A glutamate interrupts an otherwise hydrophobic strand at this site on a short chain dehydrogenase from Bacillales. Helices and loops surround that strand, and the binder is a 66-residue minibinder. Nothing here is measured in the lab: the structures are predictions, and every effect is judged from them.

Target sequence: MTSHYGVPLMVKNKKGLVIEITDGVDYQYRGNLYYSLAKVSTIHLAEAMAKDLEQHNITALAVSPGFLRSEAMLDIFGVTEENWREGAKQDPHFIASETPFFVGRAIAALANDPNIHEKTGRALSSWELGREYGFTDMDGRRPDWGKYFEENVLNQN

Starting binder: SPPFFLAGYHIRIIIYPDDDGRPVVAVYMRNLVTGKEELNIYRLPPEVDDIEMTRILKEYFSRRPQ

Structure prediction before any mutation:
């Protein structure tokens, strides 16, 4: 029903990009069963849609942000975007976070890529796309949650 | 701590040209707790660069769960 709203228009025009928003680019458990199943399912849905829509020149993929400084996350840490680094006192990994502009720029870059069809069916991250396309966050940094997580979370065990 | 952006929402973004070739951005959201759905459609200027598209999309990545 809702997942099909735009498909007839894309099929008519023989061009389109469908992006499922996920959490991470693999099948790791996210600490809550329902949340994990919902987000992992979006990865498979992107892969399945890519197969079904390839004949219509429509690209389907999944995109994950890194550690996102949404309004809710800023509130949880008791900070604003202006002083967000103070949130690292509560969770040191917050230092590797990104703004909503960074993942937004990732999607805009995908939308403007003339070769986007080569990415169909993939699960991609904002930080990998930042390395590929060269866009930065609002403060000129290029947050890399995946690299940070590998070096500072997985390696600490 | 895992990143929990938009934890209350399933989000799908659809980008396609309309009949005039203008970019259309459709943002589908489903509240994962209530099941309530919304669909917002933005028809962009023909020469829009990534700045306007980013401005629209960041609103959905900023939002608290309702």
């Amino acid at each position: 029903m809702t997942s099909h709203y735009g498909v007839p228009l894309m099929v008519k025009n023989k061009k389109g990009l469908v992006i499922e928003i996920t959490d991470g680019v693999d099948y790791q458990y996210r600490g809550n069963l329902y949340y994990s199943l919902a987000k992992v399912s979006t990865i498979h849905l992107a892969e399945a849609m890519a197969k079904d829509l390839e004949q219509h020149n429509i690209t389907a993929l999944a995109v994950s942000p890194g550690f996102l400084r949404s309004e809710a996350m800023l509130d949880i840490f008791g900070v604003t975007e202006e002083n967000w680094r103070e949130g690292a006192k509560q969770d040191p990994h917050f230092i590797a976070s990104e703004t909503p502009f960074f993942v937004g720029r990732a999607i805009a870059a995908l939308a403007n890529d003339p070769n986007i069809h080569e990415k169909t069916g993939r699960a991609l991250s904002s930080w990998e796309l930042g390395r590929e396309y060269g866009f930065t966050d609002m403060d000129g940094r290029r947050p890399d949650w995946g690299k940070y997580f590998e070096e500072n979370v997985l390696n600490q065990n | 701590s895992p990143p929990f952006f938009l934890a209350g929402y399933h989000i799908r973004i659809i980008i396609y040209p309309d009949d005039d070739g203008r970019p259309v951005v459709a943002v589908y959201m489903r509240n994962l707790v209530t099941g309530k759905e919304e669909l917002n459609i933005y028809r962009l200027p023909p020469e829009v660069d990534d700045i306007e598209m980013t401005r629209i999309l960041k609103e959905y990545f900023s939002r608290r769960p309702q």

The binder's first strand pairs with the target's Leu17 to Ile21 strand, which carries the glutamate, Glu20. Its helix lies along the target's Pro100 to Ala111 stretch. Each trial alters the current lead, initially the starting binder, and all substitutions are in the binder.

Trial 1, P17I with Y28F, is predicted to be tolerated. On the first strand, Pro17 makes a backbone hydrogen bond to target Asn13 and rests on target Lys15, whereas isoleucine only grazes them. On the second, phenylalanine loses Tyr28's contact with target Thr2. These contacts appear dispensable.

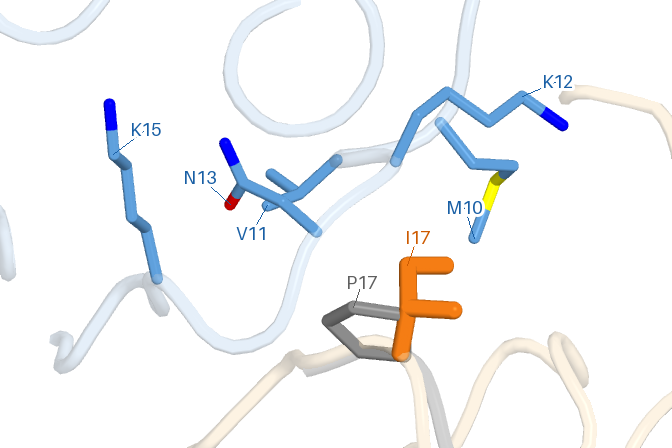
P17I near target Asn13 and Lys15, with the old side chain gray, the new one orange and target residues blue. Dashes in these pictures mark polar contacts in a single prediction; the text goes by what most predictions agree on, which may be fewer bonds.

In trial 2, R12N and L32Y come out level in the prediction. First-strand Arg12 forms a salt bridge with target Glu20; asparagine instead hydrogen-bonds to it and to the target's Ile19 backbone. The larger loop residue Tyr32 settles against target Tyr35, Ala38 and Lys39, without net benefit.

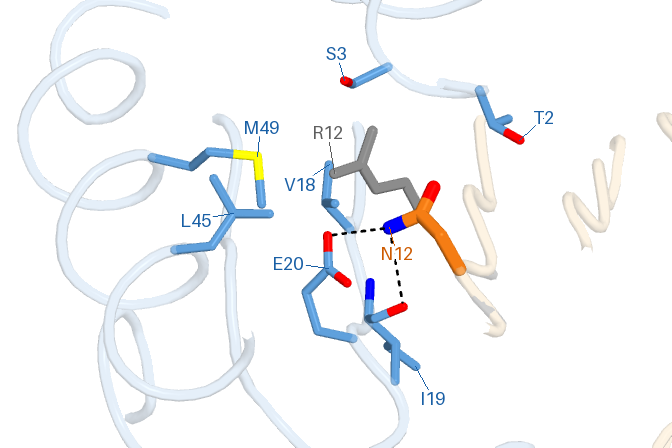
R12N beside target Val18, Ile19 and Glu20.

Trial 3 pairs S1K with D19N and is expected to make little difference. These loop substitutions remove Ser1's hydrogen bond to target Asp91 and Asp19's salt bridge to target Lys12. Such polar links may be worth little where water competes for them.

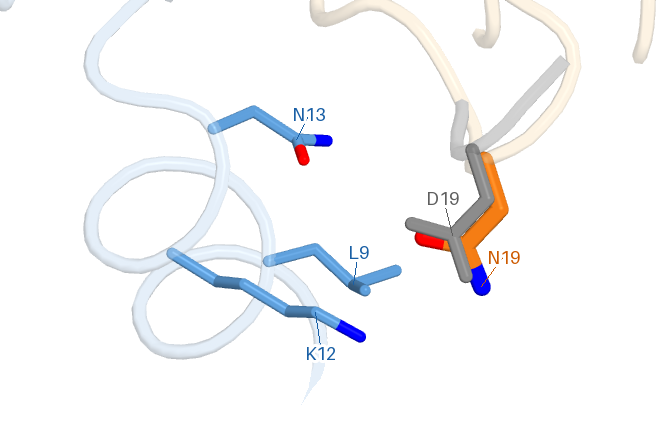
D19N near target Leu9, Lys12 and Asn13.

R12L and L39A, in trial 4, are also predicted to be tolerated. Leucine keeps arginine's packing against target Val18 and Glu20 without the salt bridge, again suggesting that the charge is optional. On the third strand, alanine gives up Leu39's contact with target Tyr5.

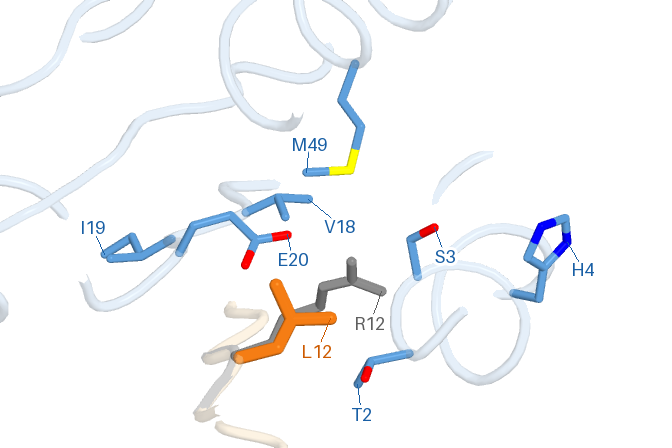
R12L beside target Val18 and Glu20.

Trial 5, F5Y with L39R, comes out even in the prediction. With an added hydroxyl, the loop's aromatic ring trades target Leu68 for the polar Asp23. Arginine takes over leucine's contact with target Tyr5.

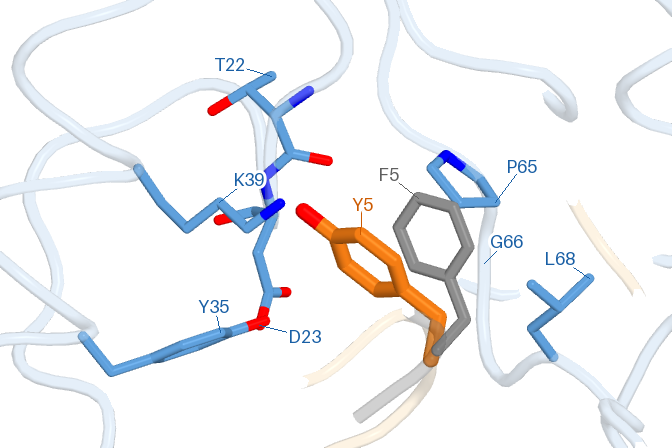
F5Y among target Asp23, Pro65 and Leu68.

P3V and K58R are expected neither to help nor to hurt in trial 6. Valine loses the loop proline's contact with target Trp145. On the helix, arginine keeps the positive charge and touches target Pro100, but no longer Phe101.

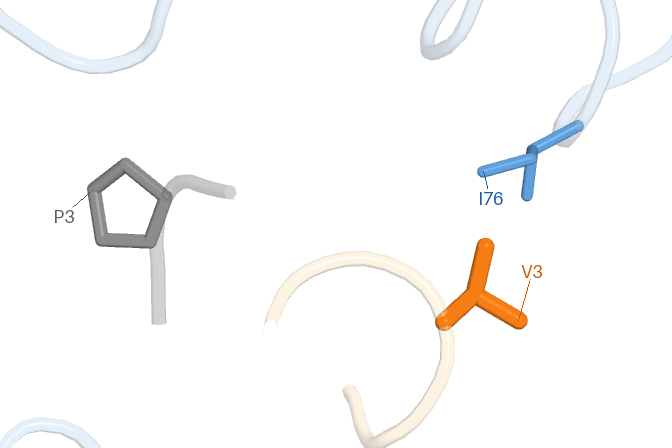
P3V near target Ile76, with the old binder laid onto the new pose.

Trial 7 brings I15V and D19H, predicted to be tolerated. The shorter valine stops packing against target Leu17 but retains the strand's backbone bond to it and the contact with target Ala111. Histidine loses the salt bridge to target Lys12. The lead is still the starting binder.

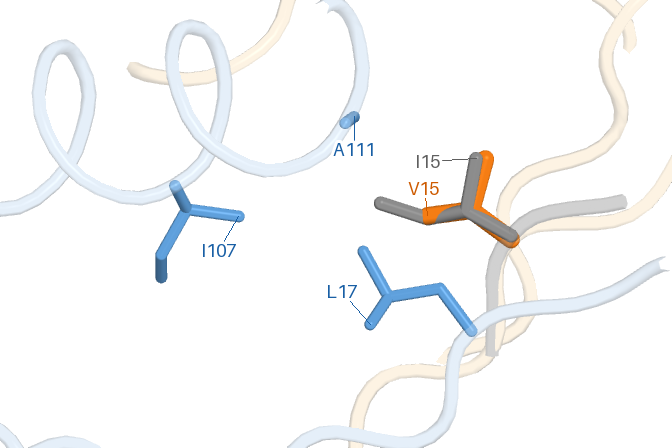
I15V beside target Leu17, Ile107 and Ala111.

In trial 8, H10F with R12A is predicted to be severely damaging. First-strand His10 hydrogen-bonds to target Glu20; phenylalanine can only pack there and against target Leu45. Alanine hardly reaches the glutamate, and the whole binder shifts. The tolerated substitutions at position 12 left His10 in place, so losing both polar partners of Glu20 may be the problem, although neither change is isolated.

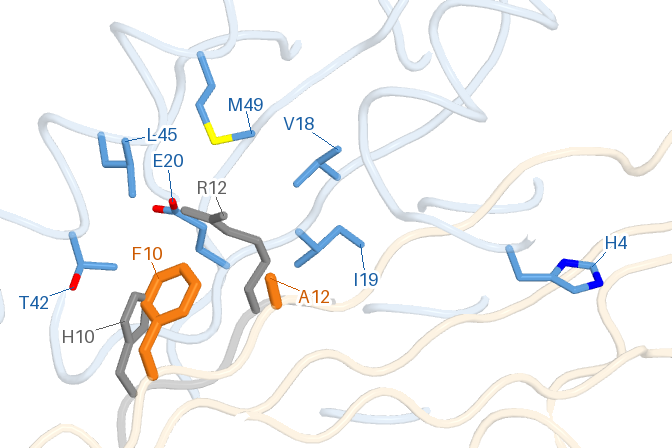
H10F and R12A around target Glu20 and Leu45.

Trial 9, I11M with D50E, comes out ahead in the prediction. Methionine preserves the first strand's backbone bond and packing with target Ile21. On the helix, Asp50 only brushes target Ala108 and Asn112, while the longer glutamate packs against both and hydrogen-bonds to the asparagine. Binder Ile13 also gains target Ile107. Extra reach may contribute, but the credit is shared, and both substitutions enter the current lead.

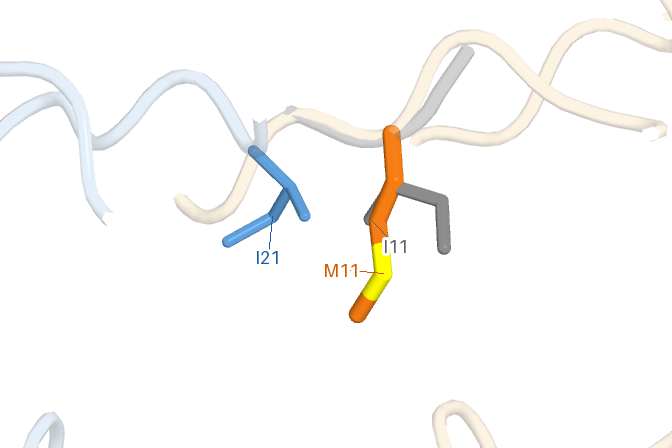
I11M beside target Ile21.

P3Q and I13V, in trial 10, are predicted to be tolerated. Position 3 goes from grazing target Met73 to having no lasting partner. First-strand Val13 loses isoleucine's contact with target Ile21 but keeps Ile107 and the backbone bond to target Ile19.

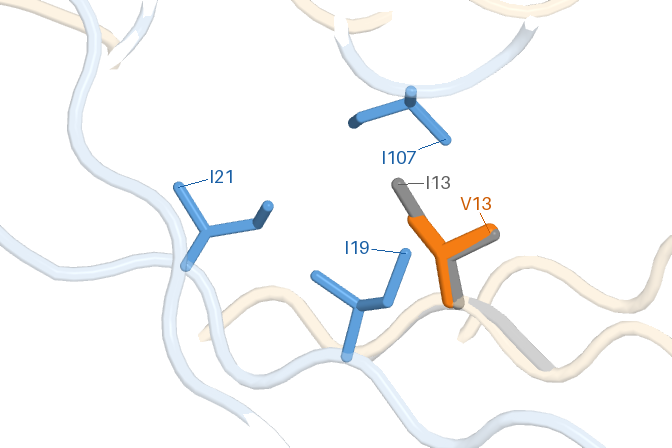
I13V among target Ile19, Ile21 and Ile107.

Trial 11 combines E50Q with L57G and is expected to hurt. Gln50 still touches target Ala108 but loses Asn112. Glycine removes the helix leucine's packing against target Ile107, which binder Ile13 also leaves. That plausibly uncovers a hydrophobic patch, and glycine tends to destabilize helices.

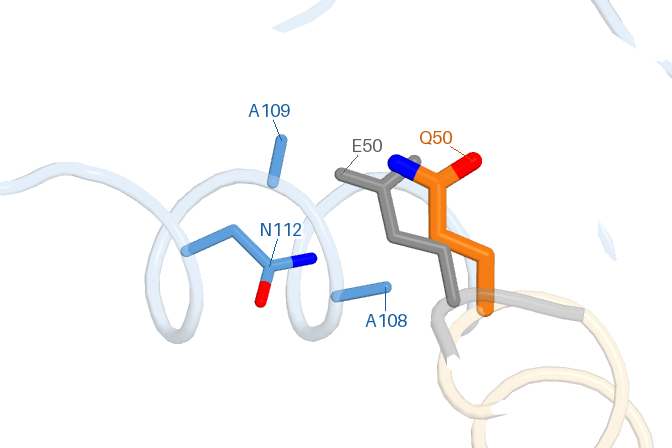
E50Q near target Ala108 and Asn112.

In trial 12, E50Q with F61Y comes out level in the prediction. Gln50 now hydrogen-bonds to target Arg105. On the helix, tyrosine retains phenylalanine's contacts with target Leu68, Pro100 and Val103, while losing Ile21 and Ile107. Since E50Q is tolerated here, L57G is the likelier cause of the previous setback.

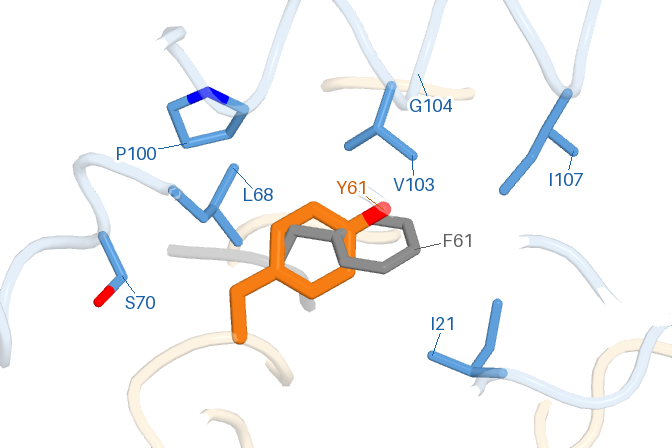
F61Y among target Ile21, Leu68, Pro100, Val103 and Ile107.

Trial 13, F5G with S62N, is expected to change little. Glycine removes the loop's contact with target Met73. At the end of the helix, serine bonds backbone to backbone with target Glu71, while asparagine hydrogen-bonds to both its backbone and side chain. A gain and a loss could be cancelling.

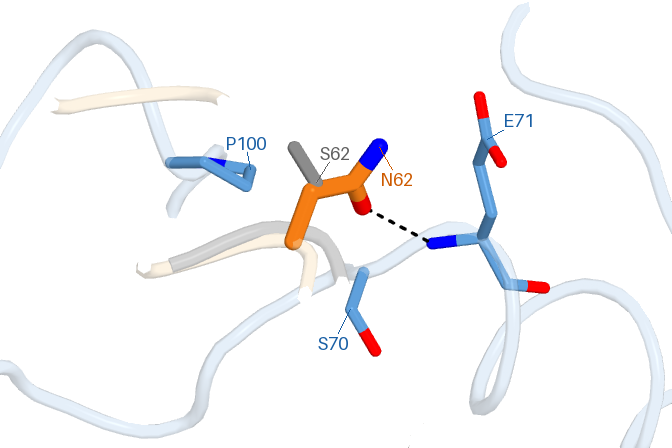
S62N beside target Glu71 and Pro100.

H10V and F61R fall far behind in the prediction for trial 14. Valine cannot supply histidine's hydrogen bond to target Glu20. Arg61 forms a salt bridge with target Glu71 but abandons the hydrophobic cluster of target Ile21, Leu68, Val103 and Ile107, a poor home for a charge. Either loss could be responsible; as in trial 8, a large drop accompanies replacement of His10.

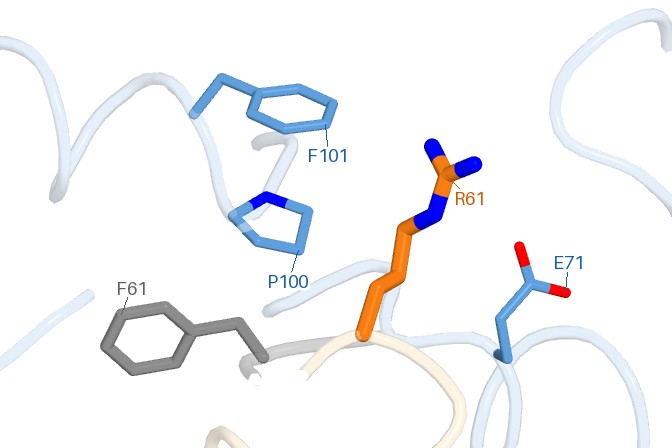
F61R near target Glu71, Pro100 and Phe101, with the old binder laid onto the new pose.

Trial 15, A7S with the reversion M11I, is predicted to be damaging. Serine loses the loop alanine's contact with target Tyr35, while isoleucine meets target Ile21 much as methionine does. Binder Tyr16 also loses a hydrogen bond to target Tyr5. The result fits a preference for Met11 or for contact with Tyr35, without separating them.

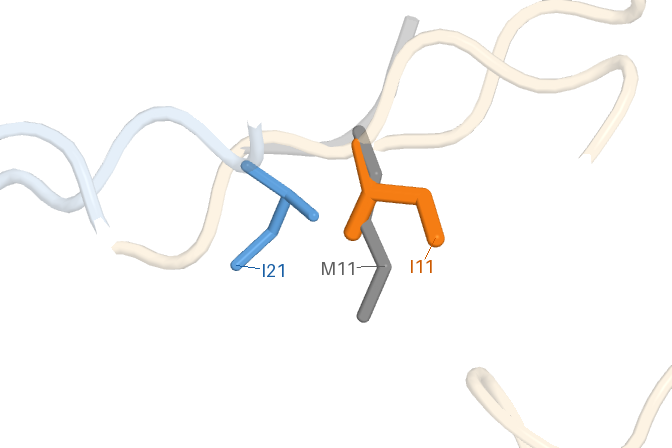
M11I beside target Ile21.

In trial 16, A7E with K58E is predicted to be advantageous. Glu7 stays against target Tyr35 and Glu58 against target Pro100, so their own contacts do not explain the gain. Elsewhere, binder Pro2 picks up target Arg30 and Trp145, and binder Pro3 picks up target Met73, perhaps seating the loop better. Both glutamates join the current lead.

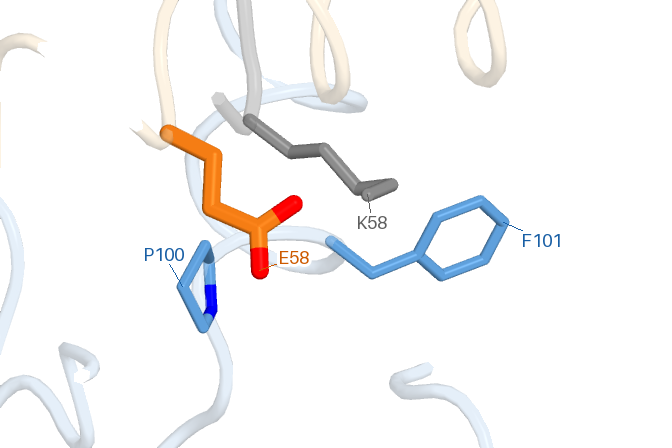
K58E beside target Pro100 and Phe101.

P2S and T54S, in trial 17, are expected to hurt. Ser2 keeps target Trp145 but loses proline's packing against target Phe67 and its backbone bond to target Arg30. On the helix, Ser54 lacks threonine's methyl group and touches target Phe101 but no longer Pro100. Reduced nonpolar contact at either position could account for the drop.

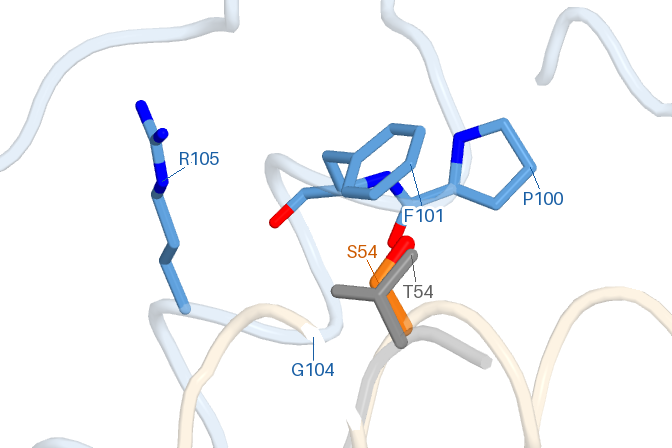
T54S near target Pro100, Phe101, Gly104 and Arg105.

Trial 18, Y16L with E58M, is predicted to be tolerated. First-strand Leu16 keeps tyrosine's contacts with target Leu9 and Met10, though not Gly6. Met58 touches target Phe101 as well as Pro100, suggesting that a negative charge is not essential there.

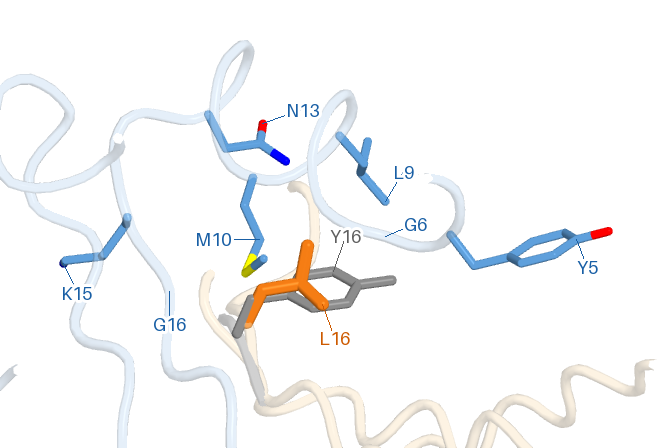
Y16L near target Gly6, Leu9 and Met10.

The best design overall comes from trial 16 and carries A7E, I11M, D50E and K58E. It is far ahead of the starting binder in the prediction, and its interface is modelled with confidence.

Final binder: SPPFFLEGYHMRIIIYPDDDGRPVVAVYMRNLVTGKEELNIYRLPPEVDEIEMTRILEEYFSRRPQ

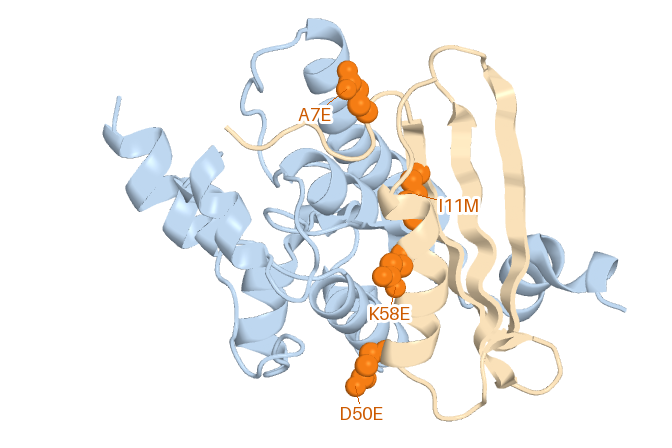
The final complex, with the target pale blue, the binder pale orange and side chains that differ from the start as orange spheres.

For this target, the predictions favor a binder strand whose hydrophobic residues 11, 13 and 15 pair with target Ile21, Ile19 and Leu17. Methionine is the preferred choice at 11, and valine is tolerated at 13 or 15. Target Glu20 appears to want a hydrogen-bonding partner such as binder His10, with position 12 long enough to reach it but not necessarily charged.

On the binder's helix, the predictions favor Thr54 against target Pro100 and Phe101, Leu57 against target Ile107, and an aromatic ring at 61 against target Leu68 and Val103. Glutamate suits position 50, where it ends up in a salt bridge with target Arg105, and position 58, though both accept a neutral replacement. In the opening loop, binder Pro2 against target Phe67 and Trp145 and binder Glu7 against target Tyr35 are worth keeping.

The changes to avoid, each seen only as part of a pair, are a nonpolar residue at 10, alanine at 12, glycine at 57, arginine at 61, a return to isoleucine at 11, and serine at 2, 7 or 54.